Interviewer: The target is a bacteriophage protein: MLNLKAVTAGLATVAALISAPSAHADRVDDYVAAYGQDAICPVLDEYPTNAGILGIVNHLVDSEGFTSYSAGLVIAHSVILFCPKHVSVLRKFADTYNGTRSV

The starting nanobody, numbered sequentially, is: QVQLQESGGGLVQAGGSLRLSCAASAAVSSFNLVGWYRQAPGKERAAAAAASSGGRLYAADSVKGRFTISRDNAKNTVYLQMNSLKPEDTAVYYCAAHRLGPGFFLYWGQGTQVTVSS

Backbone model:
């Protein structure tokens, strides 16, 4: 089971930041900077599987309002920047679910 | 397939500067993340500096204030300006570029050696 409570607790703090009036270039970038190393990577450390990635995607889409594409960017950038040991599982997930496995 | 070609590495004394260049075979603006990674002997490859398509800059704490990533979209080139170099910066430096499309695409250059002597 994914540790959604730890991620959810951090996301509640992010919701307070979203109410701020400042202009930002990219919400994906803000989320990655705030939670990539300290929330996304630890979940993948515990659940380095397709199910782990899907759980994070579903949380980002269902609870944080990201599109599927931008949730993918959040996970990809978090992994590439902060926990690159998980690149292989991320690539495998993308091949399984994006319909690119035939090429 | 995207090709990335690094240049500008070499031997430099501590306190010196180098500028690394990464020529891309595709438009640099087409990537969601571009960056410079380094691997010192016996260590895992880690991000040194990166830039997102949204304009956010990332830098490892150990290089903050000393390394500056930039790009020239007309030349399809990404640069890393490295100032105030320390022996701890000795590593193979890799250009990397990421794009999320119908799949996960992460491209690496061949690496360029940077050696900082004390």
């Amino acid at each position: 089971m994914l540790n959604l409570k730890a991620v959810t607790a951090g996301l509640a703090t992010v919701a307070a930041l979203i109410s701020a009036p400042s202009a930002h270039a990219d919400r994906v970038d803000d989320y990655v900077a705030a939670y990539g190393q300290d929330a996304i990577c630890p979940v993948l450390d515990e659940y380095p599987t397709n199910a782990g990635i899907l759980g994070i995607v579903n949380h980002l889409v269902d609870s944080e309002g990201f599109t599927s594409y931008s949730a993918g960017l959040v996970i990809a950038h978090s992994v590439i920047l902060f926990c690159p040991k998980h690149v292989s599982v991320l690539r495998k997930f993308a091949d399984t679910y994006n319909g690119t496995r035939s090429v | 397939q995207v090709q990335l070609q690094e240049s500008g590495g070499g031997l430099v004394q501590a306190g010196g500067s180098l500028r690394l260049s990464c020529a891309a075979s595709a438009a640099v603006s087409s990537f969601n993340l571009v960056g410079w990674y380094r691997q010192a002997p016996g260590k895992e490859r880690a991000a040194a500096a990166a830039a997102s398509s949204g304009g956010r800059l990332y830098a490892a704490d150990s290089v903050k204030g000393r390394f500056t990533i930039s790009r020239d979209n007309a030349k399809n080139t990404v640069y890393l300006q490295m100032n105030s170099l320390k022996p701890e910066d000795t590593a193979v430096y890799y250009c990397a570029a990421h794009r999320l499309g119908p799949g996960f695409f992460l491209y690496w250059g061949q690496g360029t050696q940077v050696t900082v002597s004390s």

Designer: Every structure and binding outcome here is computed rather than measured.

Interviewer: If we introduce phenylalanine in place of the binder's Leu33, asparagine in place of Gly54 and isoleucine in place of Phe104, should we expect improvement?

Designer: No, expect a steep decline, with no reliable pose. In the starting design, Leu33 in CDR1 rests against target His77, Ile80 and Leu81, while Phe104 in CDR3 covers target Ala76, Ile80, Val87, Leu90 and Arg91. Gly54 only grazes the target. Reshaping two hydrophobic contacts may be too disruptive.

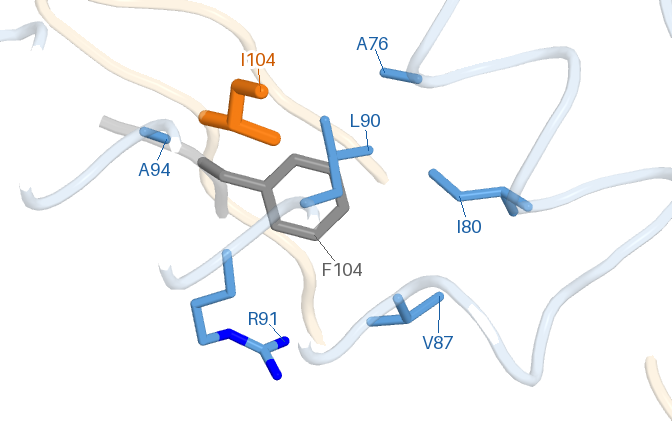
Isoleucine in place of Phe104, overlaid on the earlier pose near target Ile80, Val87 and Leu90, with the old side chain gray, the new orange and the target blue. These views use one predicted model apiece and draw its polar contacts as dashes; the discussion ignores those that don't recur across predictions.

Interviewer: Do threonine in place of Leu33, arginine in place of Gly54 and tyrosine in place of Leu100 push affinity up or down?

Designer: Sharply down, by prediction, again without a dependable pose. Leu100 in CDR3 normally contacts target Tyr69, Gly72 and Leu73, and its backbone hydrogen-bonds to Tyr69. Both leucines give way to more polar residues, but the blame can't be divided.

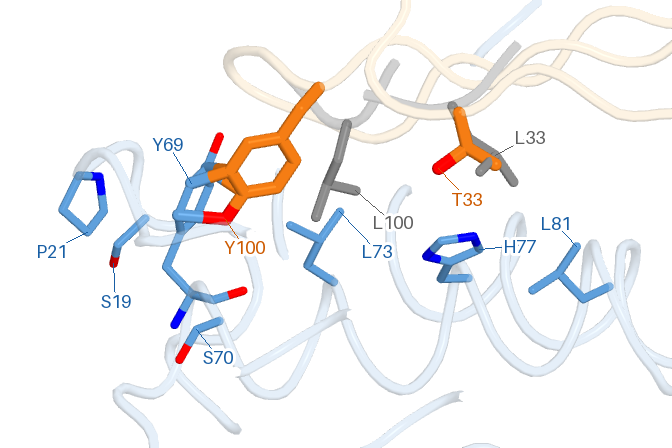
Tyrosine in place of Leu100 and threonine in place of Leu33, with target Tyr69, Leu73, His77 and Leu81.

Interviewer: Rate tryptophan in place of Tyr58, phenylalanine in place of His98 and threonine in place of Gly103.

Designer: Beneficial, most likely, and this becomes the incumbent. In CDR2, Trp58 gives up tyrosine's contact with target Val32 and hydrogen bond to the Asp29 backbone, keeps Leu81 and adds Phe82. In CDR3, Phe98 trades a hydrogen bond to target His77 for packing against it and Ala76, retaining Ile80. Thr103 hydrogen-bonds to target Asp95. Greater hydrophobic coverage may help, though no replacement earns individual credit.

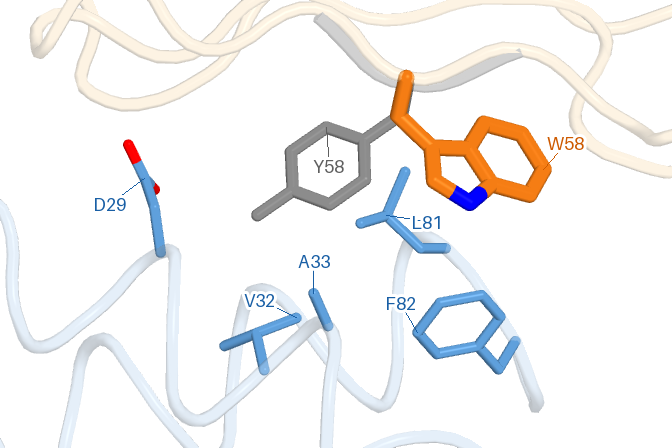
Tryptophan in place of Tyr58, with target Asp29, Leu81 and Phe82.

Interviewer: Does phenylalanine in place of Leu106 weaken the interaction?

Designer: Yes, it is predicted to. This CDR3 leucine touches target Val87, whereas the ring meets Ile80 instead. Both are hydrophobic, so shape probably matters.

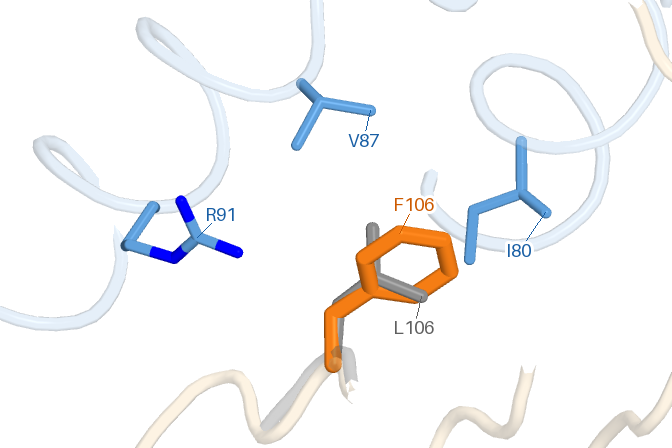
Phenylalanine in place of Leu106, with target Ile80 and Val87.

Interviewer: Does phenylalanine in place of Leu100 strengthen or weaken the complex?

Designer: It weakens the modelled complex greatly, leaving no trustworthy pose. Leucine may fit target Tyr69, Gly72 and Leu73 more easily than a rigid ring does.

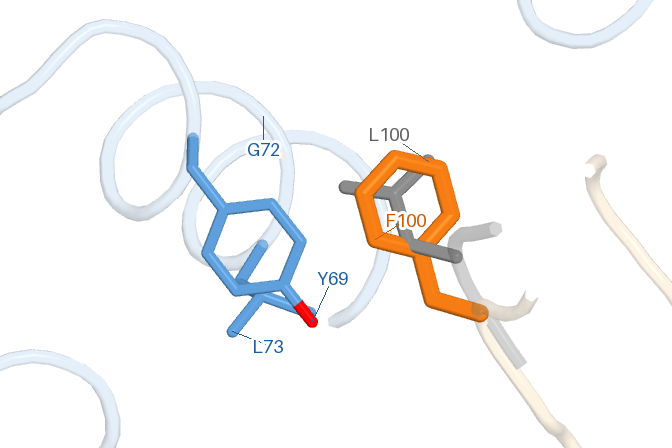
Phenylalanine in place of Leu100, with target Tyr69, Gly72 and Leu73.

Interviewer: Is the variant with leucine in place of Phe104 worse than the incumbent?

Designer: Yes, it is predicted to be worse. Leucine packs only against target Leu90, with a backbone hydrogen bond to Arg91. That bond apparently can't make up for the ring's broader coverage.

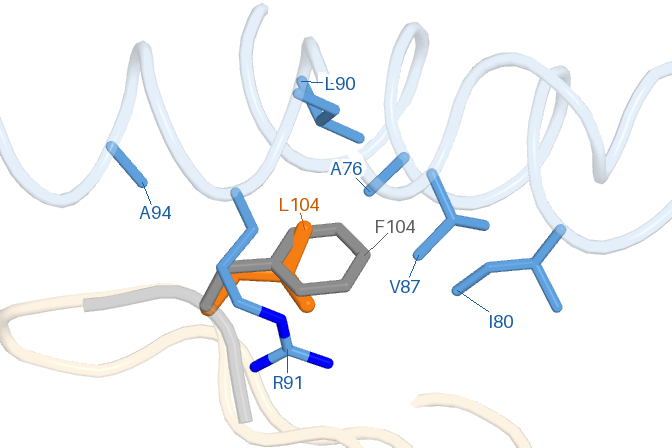
Leucine in place of Phe104, with target Ile80, Leu90 and Arg91.

Interviewer: With aspartate in place of Phe105, should we expect improvement?

Designer: Yes, improvement is expected, and the incumbent now carries Asp105. Neither side chain at this CDR3 position keeps steady contact with the target, and neighboring Phe104 loses target Ala76 and Ile80, now lying against Leu90, Arg91 and Ala94. The contacts don't explain the gain.

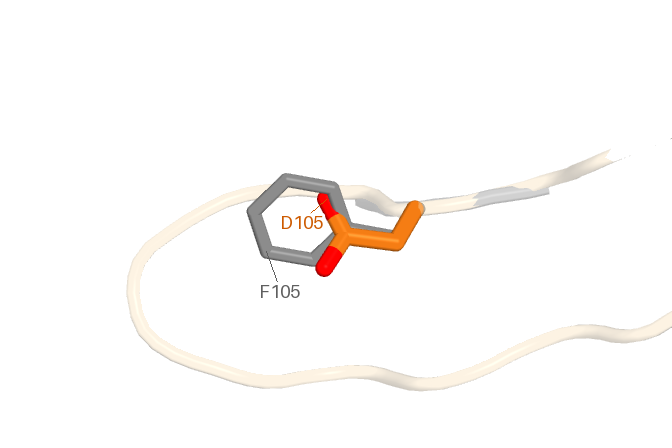
Aspartate in place of Phe105, with no target residue close enough to draw.

Interviewer: I'd welcome your opinion on serine in place of Arg56, methionine in place of Phe98 and isoleucine in place of Leu106. Up or down?

Designer: Far down, the prediction says. In CDR2, Ser56 hydrogen-bonds to target Asp29 but forfeits arginine's salt bridge with Asp30. Met98 keeps only target Ile80, and Ile106 retains Val87. Phe104 regains target Ala76 and Ile80, seemingly too little compensation.

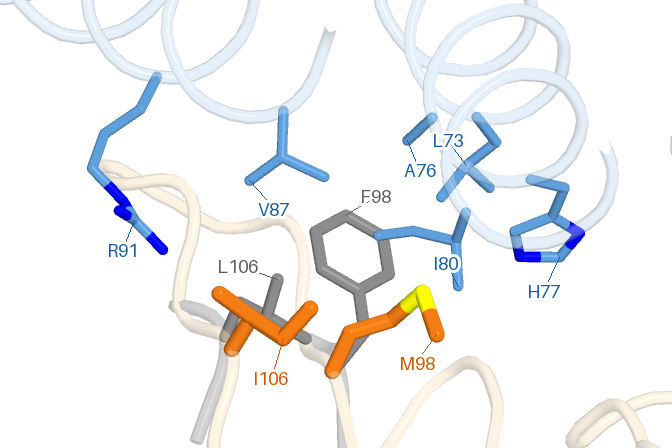
Methionine in place of Phe98 and isoleucine in place of Leu106, with target His77, Ile80 and Val87.

Interviewer: How do you rate leucine in place of Phe98, phenylalanine in place of Leu100 and methionine in place of Phe104?

Designer: Very harmful, most likely. Leu98 loses target Ala76 and His77, and Met104 loses Ala94. Phe100 finds a pose this time, keeping leucine's contacts and adding target Ala76, but that apparently doesn't offset removing two rings elsewhere.

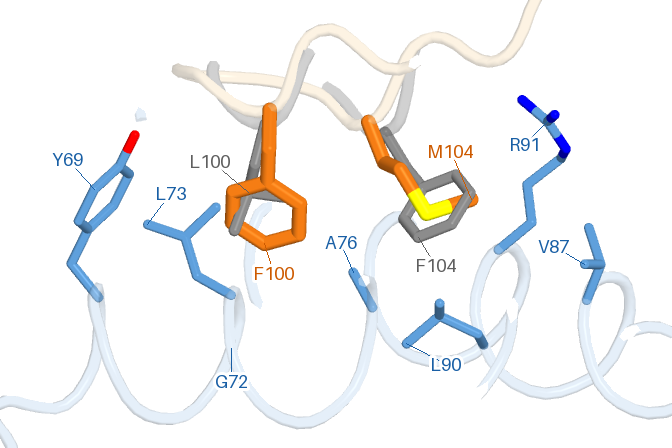
Methionine in place of Phe104 and phenylalanine in place of Leu100, with target Tyr69, Ala76 and Leu90.

Interviewer: Does tryptophan in place of Phe104 weaken the interaction?

Designer: Yes, predicted binding weakens. Tryptophan keeps target Leu90, Arg91 and Ala94 and adds Ala76, Ile80 and Val87, so the contacts don't account for the decline. Touching more needn't mean fitting better.

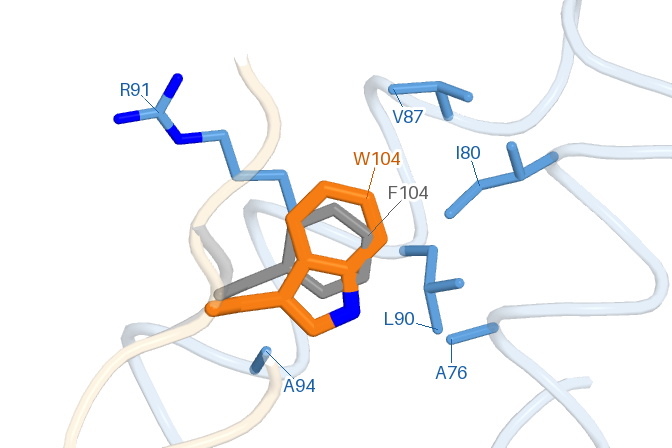
Tryptophan in place of Phe104, with target Ala76, Ile80, Val87 and Leu90.

Interviewer: Do arginine in place of Phe98, tyrosine in place of Phe104 and phenylalanine in place of Leu106 strengthen or weaken the complex?

Designer: They weaken it severely in the prediction, and no credible pose emerges. Arginine brings charge to the largely nonpolar patch at target Ala76, His77 and Ile80, a plausible cost, but Phe106 was already unfavorable alone.

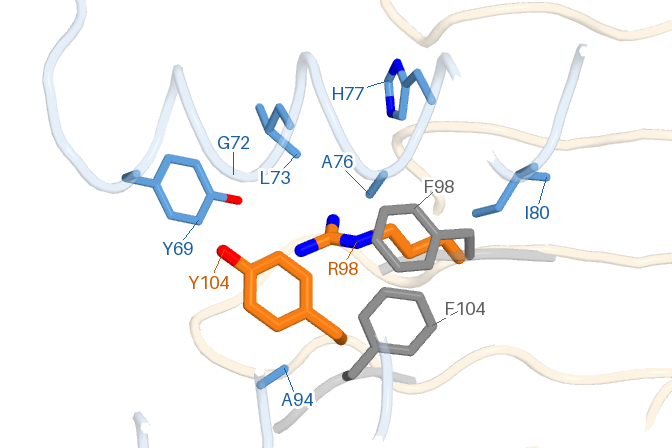
Tyrosine in place of Phe104 and arginine in place of Phe98, overlaid on the earlier pose near target Ala76, His77 and Ile80.

Interviewer: Is the variant with methionine in place of Leu33, lysine in place of Ser52 and tyrosine in place of Arg56 worse than the incumbent?

Designer: Yes, far worse by prediction, with its placement uncertain. Ser52 in CDR2 normally hydrogen-bonds to target Asp29. Lysine suits that charge but may be too long, while tyrosine can't replace the salt bridge to target Asp30.

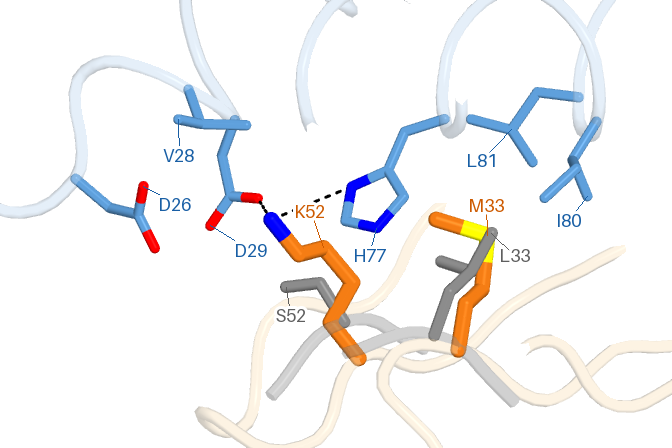
Methionine in place of Leu33 and lysine in place of Ser52, with target Asp29, Ile80 and Leu81.

Interviewer: If we introduce valine in place of Phe104, should the binder improve?

Designer: No, expect a large decline. Valine keeps target Leu90 and Arg91 but loses Ala94, although the binder's Leu106 gains a backbone hydrogen bond to Arg91. With leucine and tryptophan also falling short, phenylalanine's size and shape seem the best match.

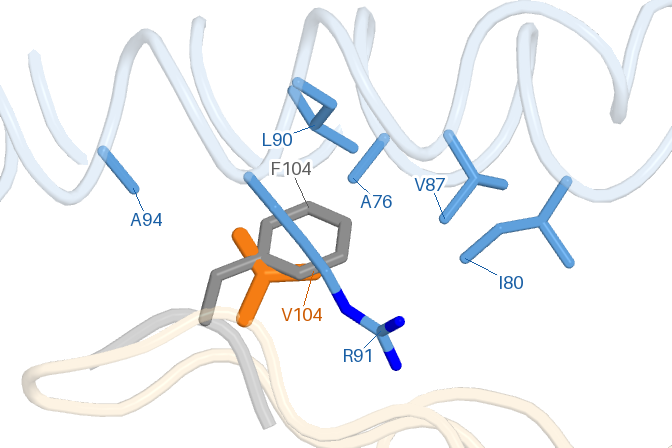
Valine in place of Phe104, with target Leu90, Arg91 and Ala94.

Interviewer: Which way do glutamine in place of Leu33, glutamine in place of Arg56 and leucine in place of Pro102 push affinity?

Designer: Steeply down, as modelled. Gln33 loses target Ile80 and Leu81, and Gln56 loses the Asp30 salt bridge. In CDR3, Leu102 preserves proline's backbone hydrogen bond to target Asn98, and Phe104 regains Ile80. The glutamines are the likelier culprits, being neither hydrophobic nor charged.

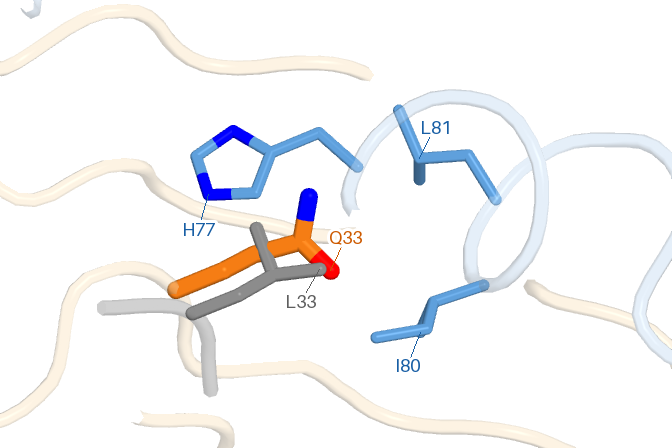
Glutamine in place of Leu33, with target His77, Ile80 and Leu81.

Interviewer: Rate methionine in place of Phe98 on its own.

Designer: Very harmful, most likely. Methionine still reaches target Ala76 and Ile80 but loses His77. This isolates position 98 and suggests that a flat ring fits there much better than a flexible chain.

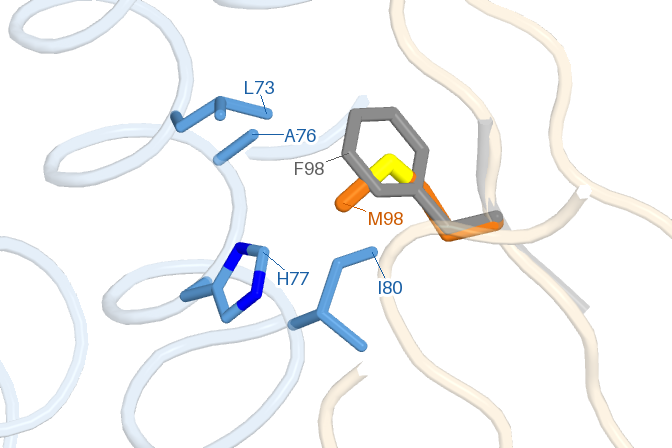
Methionine in place of Phe98, with target Ala76, His77 and Ile80.

Interviewer: Do arginine in place of Asn32, phenylalanine in place of Leu33 and glutamine in place of Phe98 weaken the interaction?

Designer: Yes, drastically in the prediction, which settles on no convincing pose. Asn32 in CDR1 normally touches target Leu73, so all three alter contacts along one largely hydrophobic helix face. Added bulk, charge or polarity could each be responsible.

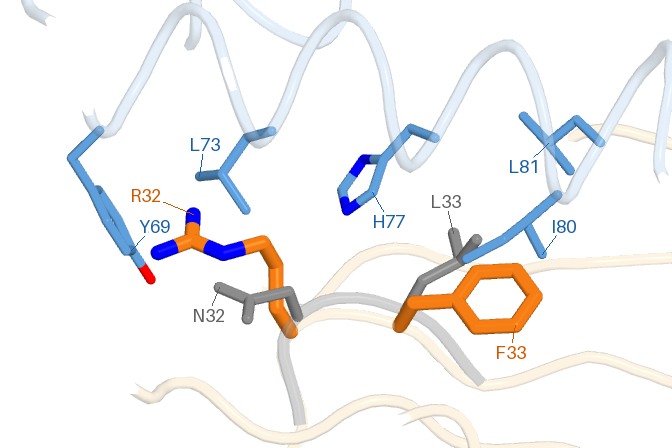
Phenylalanine in place of Leu33 and arginine in place of Asn32, overlaid on the earlier pose near target Leu73, His77 and Leu81.

Interviewer: Does putting tyrosine in place of each of Arg56, Phe98 and Leu100 strengthen or weaken the complex?

Designer: It is predicted to weaken it. Tyr98 preserves phenylalanine's contacts, but Tyr56 swaps the salt bridge for packing against target Ala33, and Tyr100 loses target Gly72 and the hydrogen bond to Tyr69. Phe104 trades target Ala94 for Ile80 and Val87, and Leu106 gains Ile80. The extra packing seemingly doesn't repay the lost polar bonds.

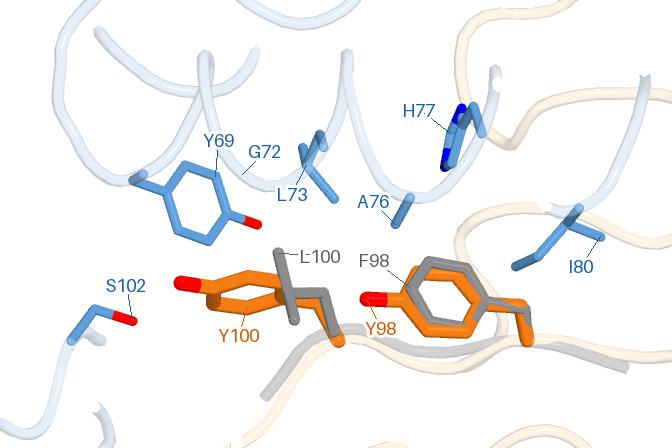
Tyrosine in place of both Phe98 and Leu100, with target Tyr69, Leu73 and His77.

Interviewer: Which design is best overall?

Designer: The incumbent carrying Trp58, Phe98, Thr103 and Asp105. It is predicted to bind far better than the start, with moderate confidence in its interface: QVQLQESGGGLVQAGGSLRLSCAASAAVSSFNLVGWYRQAPGKERAAAAAASSGGRLWAADSVKGRFTISRDNAKNTVYLQMNSLKPEDTAVYYCAAFRLGPTFDLYWGQGTQVTVSS

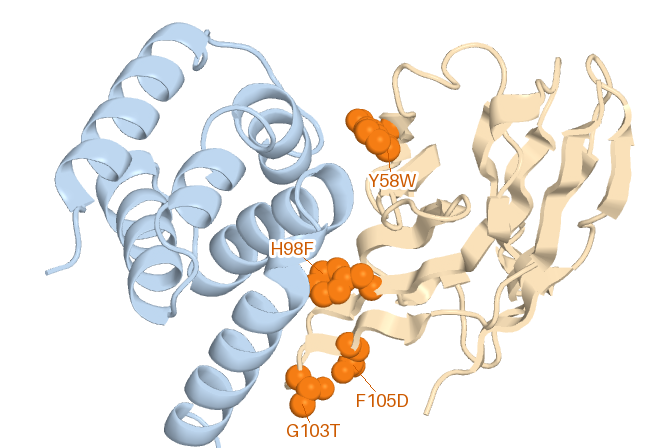
The final complex, target pale blue and binder pale orange, with changed side chains as orange spheres.

Interviewer: What does this target want from a binder?

Designer: The predictions favor well-fitted hydrophobic side chains along its helices. That means binder Leu33 and Phe98 around target His77 and Ile80, Trp58 against Leu81 and Phe82, Leu100 beside Tyr69 and Leu73, Phe104 against Leu90, Arg91 and Ala94, and Leu106 on Val87. At target Asp29 and Asp30, they favor keeping Ser52's hydrogen bond and Arg56's positive charge, though these, like Leu33, changed only in combinations. Away from the contacts, they prefer aspartate to phenylalanine at 105. They argue against removing the ring at 98, shrinking or enlarging it at 104, and putting rings at 100 or 106.